# Mutating a nanobody against blue-light-activated histidine kinase 1

The target is blue-light-activated histidine kinase 1 from Pseudomonadota.

Target sequence, possibly a single domain: MVTSLTDDQLRSLLETEEQDMSVVFSDPNVPDNPMIFVSDEFERQTGYTSAEAVGRNCRFLQGPETNPFAIEAIRQGLKAQTRFTIDVLNYRKDGMPFMNRLRIRPIIDGDGRLIFFAGAQNPV

Starting nanobody binder, numbered sequentially along the chain: DVQLQASGGGSVQAGGSLRLSCVASQNISDFYLMGWYRQVPGSQRERVALILDTIIIYAGSVEGRFTISRDNAKNSIYLQMNNLKPEDSAVYYCRAYDSDDYWGQGTQVTVSS

In silico complex, binder last:
């Protein structure tokens, strides 16, 4: 059965403090956990459009000075399916770096199944 | 190499309907996601509808008016567009993604008031 969702229904999965932030949803049930949705604020903060970002894993925002310990911490948090926060250096489309305070949490359905990860991003 | 051939665009009056088709050169069950985007000159491409394995996502602006569907036997996705508005006028592109990103050439939709 195919579930049909609108952008408003996806946004309803966000917590109150996430509603105006740079947010993404990714689908861990698709290989390499690609982003399936990015907010308008994501586009503003990163310089990438939704069309450029959707389909890709958000690691593409990382670059040469991104701390490898932060990258590994993200990988472990996703594997553990836990809520976590980490500061990770990201790069805008124009190459300008910014420190991203990344909050990630799993979205679990009523049967206990992981359906998405929600990522909220805040430049610090 | 994957090719996507979009068709079905045209001119209609407001309130009318069109059905877009996108035929892929390979089995569409191999793609992680497919979808329709649209673009007017001077603007970014805007997501209209995405279809993944069990999930469909629509832009709020087309909710209730557009329906995306998939026919694996014909290697095609479709966009049924009902109650068209002048604001829907754009070039419509189909997209497929399987770790590589593929785009069709687009089909023009023009809605006159």
């Amino acid at each position: 059965m195919v579930t049909s969702l609108t952008d408003d229904q996806l946004r309803s999965l966000l917590e109150t403090e996430e509603q105006d932030m740079s947010v993404v949803f990714s689908d861990p049930n698709v290989p390499d956990n690609p982003m399936i949705f990015v907010s308008d604020e994501f586009e503003r903060q990163t310089g990438y459009t939704s069309a450029e970002a959707v389909g890709r894993n958000c690691r593409f925002l990382q670059g040469p000075e991104t701390n490898p310990f932060a990258i590994e911490a993200i990988r472990q948090g996703l594997k553990a399916q836990t809520r976590f926060t980490i500061d990770v250096l990201n790069y805008r489309k124009d190459g300008m770096p910014f420190m991203n305070r990344l909050r990630i949490r799993p979205i679990i359905d009523g049967d206990g199944r992981l359906i998405f990860f929600a990522g909220a991003q805040n430049p610090v | 190499d994957v090719q996507l051939q979009a068709s079905g665009g045209g001119s209609v009056q407001a309130g009318g309907s069109l059905r877009l088709s996108c035929v892929a050169s390979q089995n569409i069950s191999d793609f992680y996601l497919m979808g329709w985007y649209r673009q007017v000159p001077g603007s970014q491409r805007e997501r209209v509808a995405l279809i993944l394995d069990t999930i469909i996502i629509y832009a709020g602006s087309v909710e209730g008016r557009f329906t995306i569907s998939r026919d694996n036997a014909k290697n095609s996705i479709y966009l049924q567009m009902n109650n068209l508005k002048p604001e829907d006028s754009a070039v419509y592109y189909c997209r497929a993604y399987d770790s590589d990103d593929y785009w069709g050439q687009g089909t023009q939709v023009t809605v006159s008031s």

All structures and binding effects described here are computed predictions, and none has been measured.

## Step 1: R95H and Y97Q

If you try R95H with Y97Q in the binder, what do you anticipate? A predicted decline in binding. In the starting design, both CDR3 residues hydrogen-bond to a target loop's backbone, R95 at V54 and Y97 at G55, against which the tyrosine also rests. The shorter replacements may not reach, but the variant cannot be placed reliably.

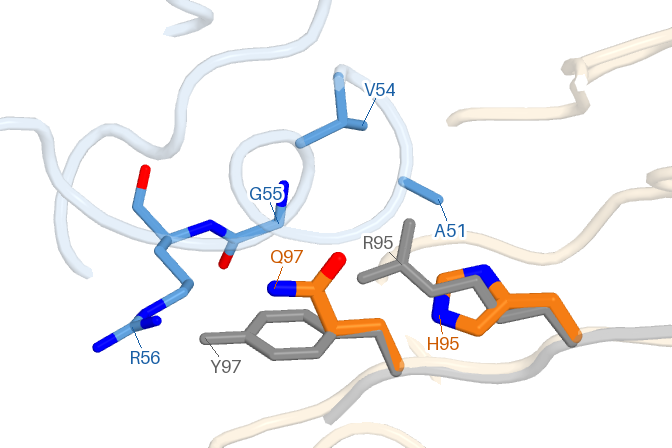
R95H and Y97Q overlaid on the earlier pose, with old side chains gray, new ones orange, and target A51, V54, G55 and R56 blue. Dashes in these pictures mark polar contacts in a single prediction; some don't hold up in repeat predictions, and the text doesn't count them.

## Step 2: R95W

Does R95W improve, impair or maintain binding? It likely impairs it. A rigid indole is probably a poor substitute for the flexible arginine that donates a hydrogen bond to the backbone of target V54, though tryptophan's own position is uncertain.

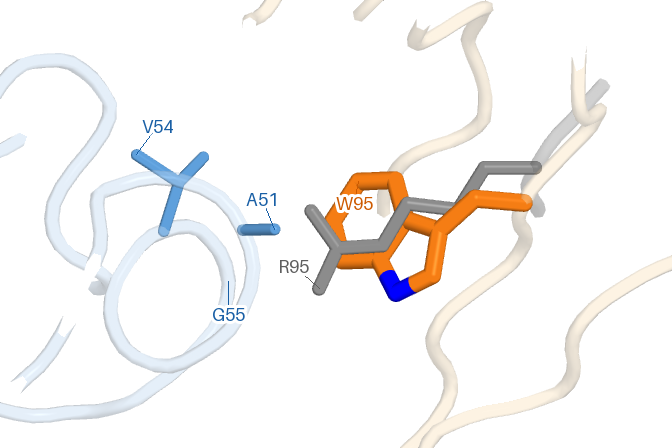
R95W beside target A51, V54 and G55.

## Step 3: Y32G

Your budget covers only variants that improve binding. Does Y32G qualify? It doesn't; predicted binding goes down. Y32 in CDR1 lies against target loop residues V30 and P31. No dependable pose emerges, but glycine removes that packing surface and may loosen CDR1.

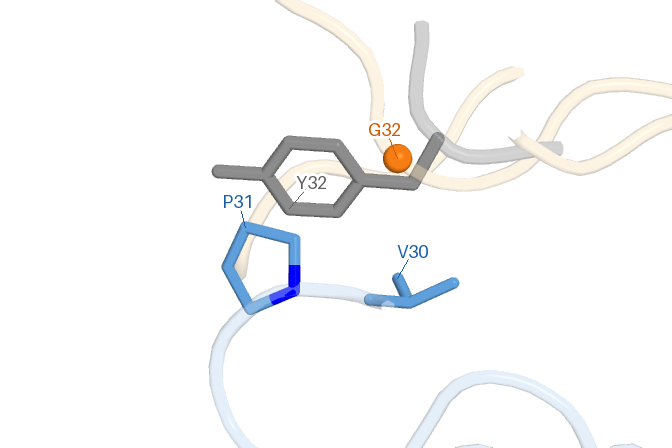
Y32G beside target V30 and P31.

## Step 4: I56F

Is I56F predicted to strengthen or weaken binding? To weaken it. I56 in CDR2 touches target V2 and pairs its backbone with target strand residues T3 and L5. A bulky ring might disturb that pairing, although the new contacts are unresolved.

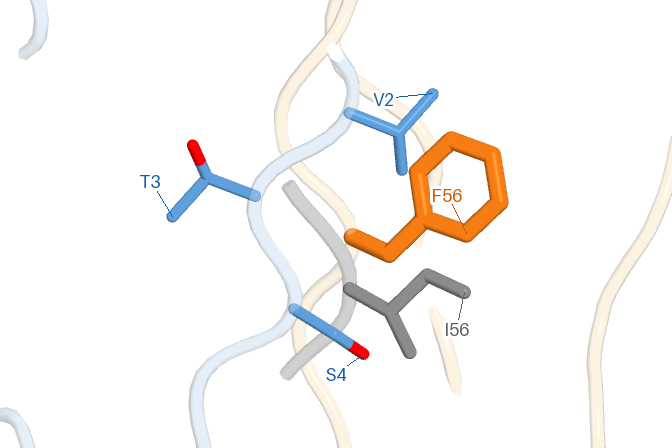
I56F beside target V2, T3 and S4.

## Step 5: I57Y

What would you expect from I57Y? A decline in modelled binding. I57 in CDR2 nestles against target L10, in a helix, and I36, in a strand. The variant's placement is unclear, but tyrosine may be too large or polar for this aliphatic patch.

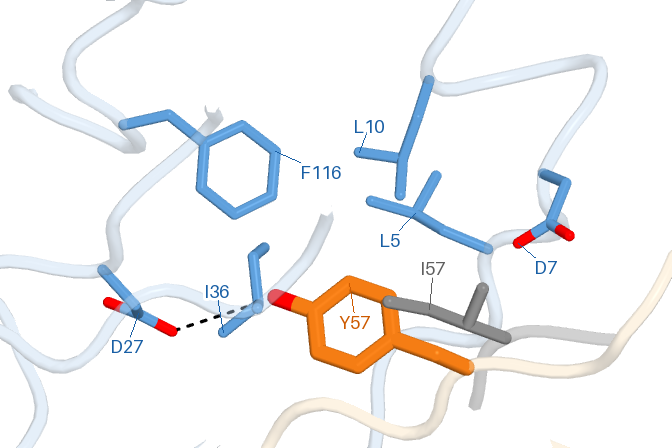
I57Y among target residues including L5, L10, I36 and F116.

## Step 6: Y32E, L33Y and I55E

Do Y32E, L33Y and I55E together improve, impair or maintain binding? They likely impair it. In CDR1, Y32 covers target V30 and P31 and L33 grazes target V54, while I55 in CDR2 meets target F116. Putting carboxylates against nonpolar surfaces is plausibly costly, but with three mutations and no trustworthy pose, none can be singled out.

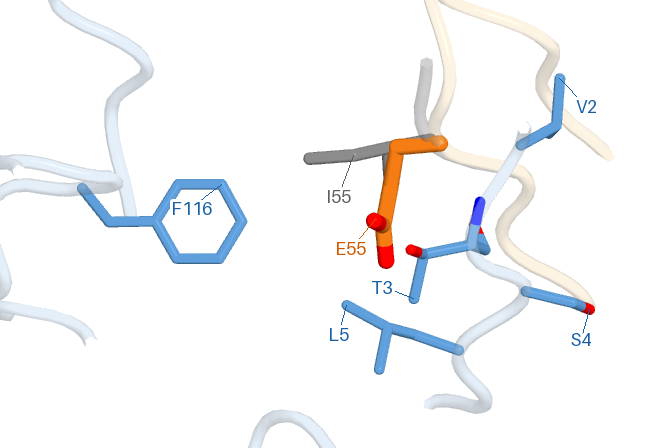
I55E overlaid on the earlier pose, near target V2 through L5 and F116.

## Step 7: Y58E and Y97Q

If only improvements merit testing, does Y58E with Y97Q qualify? It doesn't; computed binding falls. Y58 in CDR2 shares backbone hydrogen bonds with target L5 and D7, and binder Y97 leans on target G55. Losing either ring could matter, and the modelled complex is too uncertain to say which.

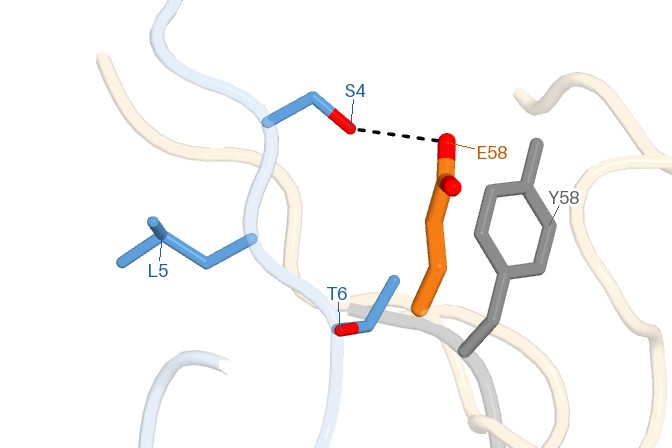
Y58E beside target S4, L5 and T6.

## Step 8: Y58A

Should Y58A strengthen or weaken binding? It is predicted to weaken it, leaving no well-defined pose. Alanine could in principle keep the backbone bonds to target L5 and D7, so those contacts don't explain the loss. Perhaps the ring helps hold the binder's strand in shape.

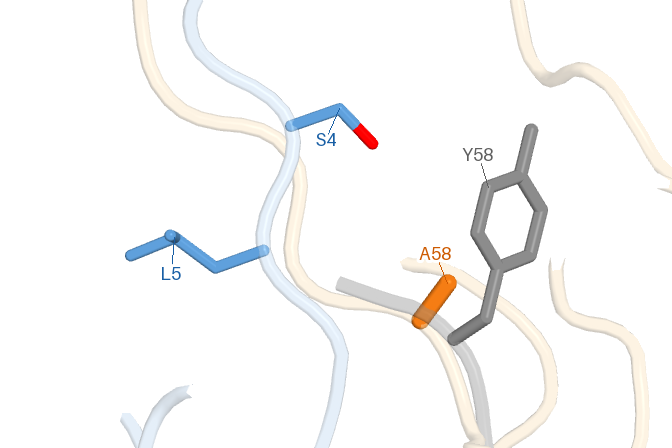
Y58A beside target S4 and L5.

## Step 9: I55P and I57L

What do you anticipate from I55P with I57L? A predicted decline. Binder I55 contacts target F116, and binder I57 contacts target L10 and I36; their replacements cannot be located with confidence. Proline lacks a backbone NH and may distort the pairing strand, whereas leucine is a conservative change, but this step cannot separate them.

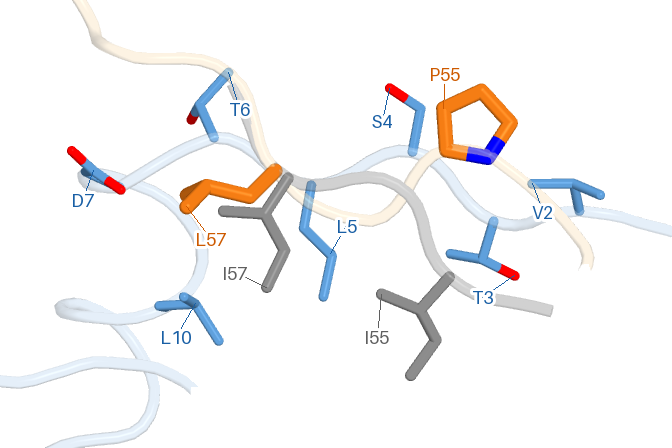
I55P and I57L overlaid on the earlier pose, near target V2 through D7 and L10.

## Step 10: Y32R, L33A and Y97D

Do Y32R, L33A and Y97D improve, impair or maintain binding? They likely impair it. The binder gives up the rings that lie on target V30, P31 and G55, and trims the leucine near target V54. Lost packing is a reasonable guess, with no firm pose to confirm it. The starting design remains the running best.

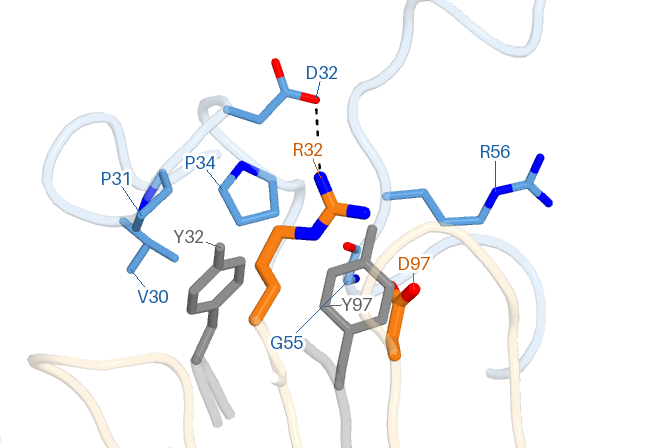
Y32R and Y97D near target residues including V30, P31, G55 and R56.

## Step 11: D53S

You can afford only improved variants. Does D53S qualify? It qualifies; predicted binding goes up, and it becomes the running best. At this CDR2 position, aspartate and serine alike only brush target V2, so contacts don't explain the gain. Removing a charge or easing the turn might help.

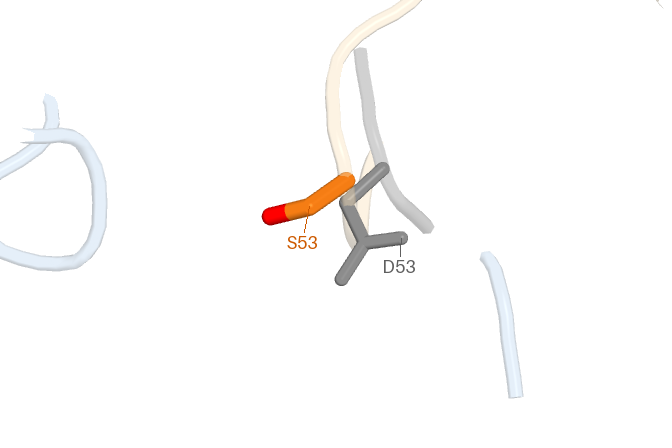
D53S, with no target residue close enough to be drawn.

## Step 12: T54N, I55L and I57L

Are T54N, I55L and I57L predicted to strengthen or weaken binding? To strengthen it greatly, and all three join the running best. Binder N54 keeps the backbone bond to target T3. Binder L55 now reaches target L5 and I36 as well as F116, while binder L57 keeps target L10 and trades I36 for L5 and T6. Leucine branches farther from the backbone than isoleucine and may fill this hydrophobic patch better, though the gain belongs to the trio.

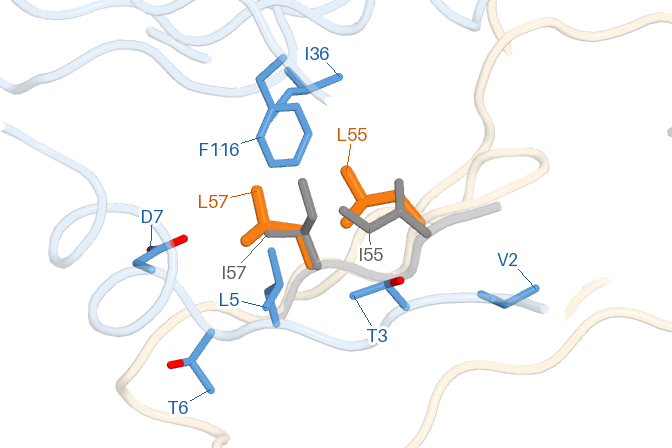
I55L and I57L among target residues including L5, T6, I36 and F116.

## Step 13: Y32V and D100Y

If you try Y32V with D100Y, what do you expect? A predicted improvement, and both carry forward. Binder V32 sits against target P34 instead of V30 and P31. Elsewhere, binder L33 settles onto target V54 and G55, and binder R95 gains a hydrogen bond to the backbone of target A51. Position 100 in CDR3 makes no lasting contact before or after. The smaller valine may let the loops sit closer, but neither mutation is tested alone.

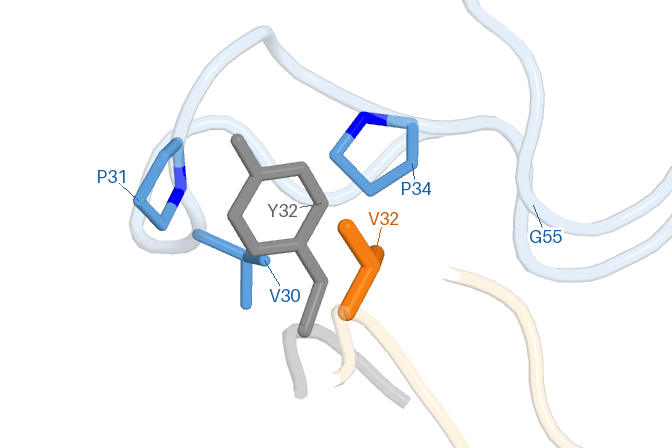
Y32V near target V30, P31, P34 and G55.

## Step 14: L50M, R95G and Y97F

Do L50M, R95G and Y97F improve, impair or maintain binding? They likely impair it severely. In the running best, L50 in CDR2 touches target I36 and V54, binder R95 bonds to the backbone of target A51 and V54, and binder Y97 lies along target G55 and R56. The variant has no convincing pose. Glycine cannot replace arginine's side-chain bonds, which makes it a suspect, though the other mutations may contribute.

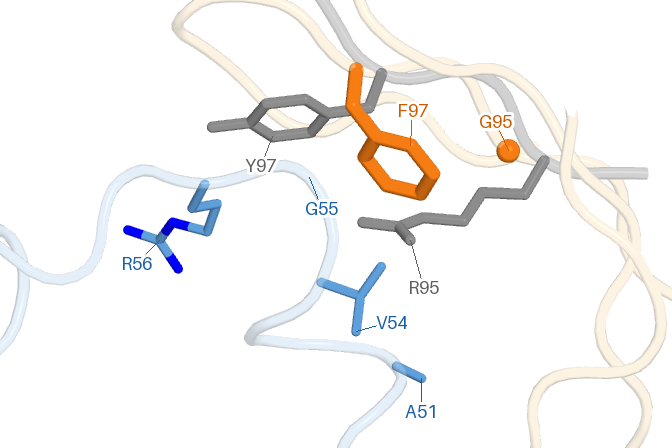
R95G and Y97F beside target A51, V54, G55 and R56.

## Step 15: S53G, N54T and Y97R

On a budget reserved for improvements, do S53G, N54T and Y97R qualify? They don't; predicted binding drops sharply. Binder T54 keeps the backbone bond to target T3 and touches M1, but lacks asparagine's hydrogen bond to target D27. Binder R97 retains the packing and bonds to the backbone of target G55, yet brings positive charge close to target R56. Position 53 stays marginal, while binder V32 and L52 lose their packing against target P34 and V30, respectively. Repulsion and lost contacts may both count.

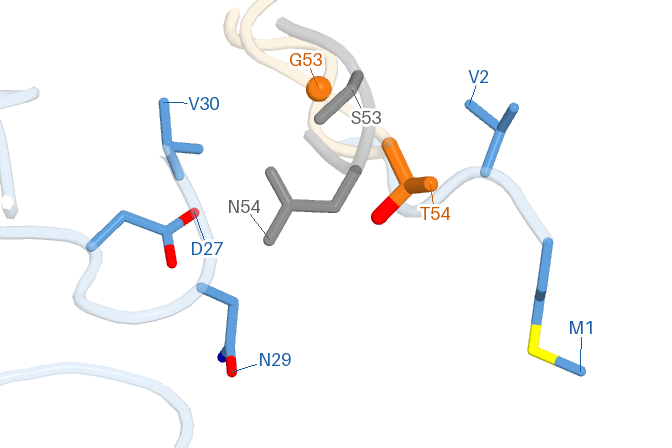
S53G and N54T near target M1, V2, D27, N29 and V30.

## Step 16: L55I

Is L55I expected to strengthen or weaken binding? To weaken it greatly. Binder L55 spans target T3, L5, I36 and F116, whereas isoleucine keeps only I36 and F116. Binder L33 also slips off target G55. This lone reversal shows that L55 matters in the running best, probably because its shape reaches the target's N-terminal strand.

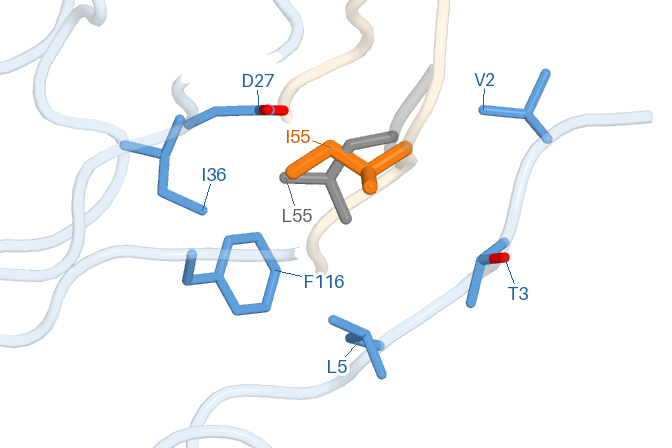
L55I among target residues including T3, L5, I36 and F116.

## Step 17: L52T

What outcome would you anticipate for L52T? An improvement in computed binding, giving a new running best. L52 in CDR2 presses on target V30 and I36, while threonine only skims them and V2. Meanwhile, binder N54 gains packing against target D27. The smaller residue may let its neighbours settle, since its own contacts don't account for the gain.

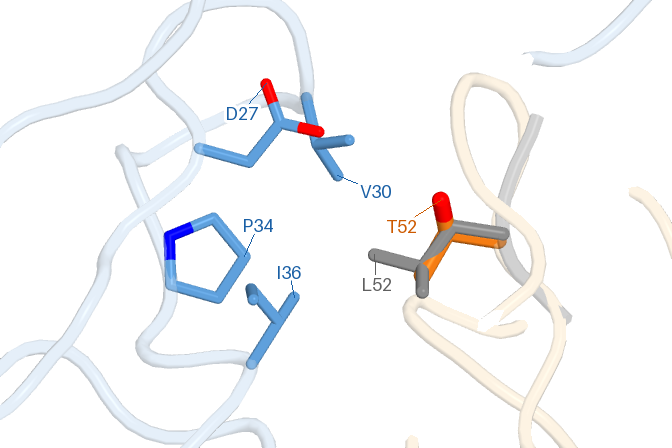
L52T near target D27, V30, P34 and I36.

## Step 18: I56S and R95M

Do I56S and R95M improve, impair or maintain binding? They likely impair it badly. Binder S56 keeps the backbone pairing but loses isoleucine's packing against target V2 and S4. Binder M95 cannot make arginine's bonds to target A51 and V54, and binder N54 stops packing against target D27. A new salt bridge from binder D101 to target R56, and closer contact between binder T52 and target V30, apparently cannot compensate.

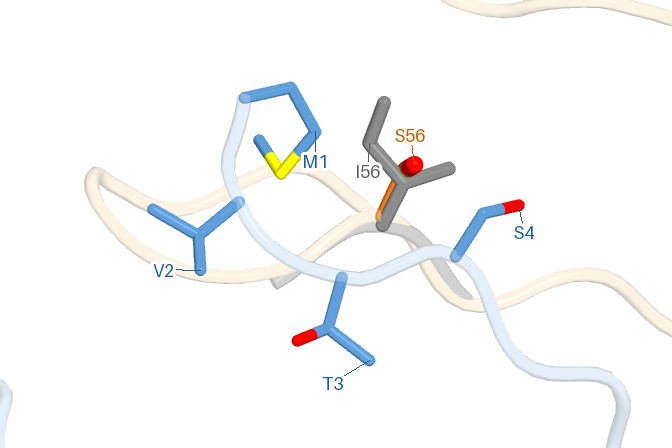
I56S beside target M1, V2, T3 and S4.

## What this target wants from a binder

The best design overall comes from step 17 and carries Y32V, L52T, D53S, T54N, I55L, I57L and D100Y. It is predicted to bind far better than the start, with a confidently modelled interface.

Final sequence: DVQLQASGGGSVQAGGSLRLSCVASQNISDFVLMGWYRQVPGSQRERVALITSNLILYAGSVEGRFTISRDNAKNSIYLQMNNLKPEDSAVYYCRAYDSYDYWGQGTQVTVSS

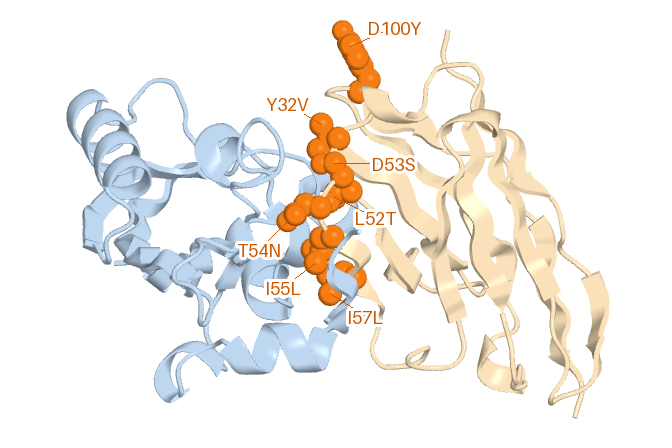
The final complex, with the target pale blue, the binder pale orange and side chains that differ from the start as orange spheres.

The predictions favor a CDR2 strand whose positions 54, 56 and 58 pair backbone to backbone with target T3, L5 and D7. Along it, they favor aliphatic side chains of the right shape: leucine at 55 most clearly, isoleucine at 56, and leucine at 57, although that leucine is never tested alone. Binder N54 offers a polar partner for target D27, Y58 is worth keeping, and small neutral residues suit 52 and 53.

Against the target's loops, the favored binder has a compact nonpolar residue at 32, leucine at 33, arginine at 95 to bond with the backbone of target A51 and V54, and tyrosine at 97 over target G55 and R56. The framework adds contacts that no step tests: Y37 and W103 on target A51, E63 on target T6, and a salt bridge from R47 to target D7.

The predictions disfavor glycine at binder position 32, isoleucine at 55, aromatic rings at 56 or 57, alanine at 58 and replacing R95. On weaker evidence from combined mutations, they also argue against charges at 32, 55 or 97, proline at 55 and serine at 56.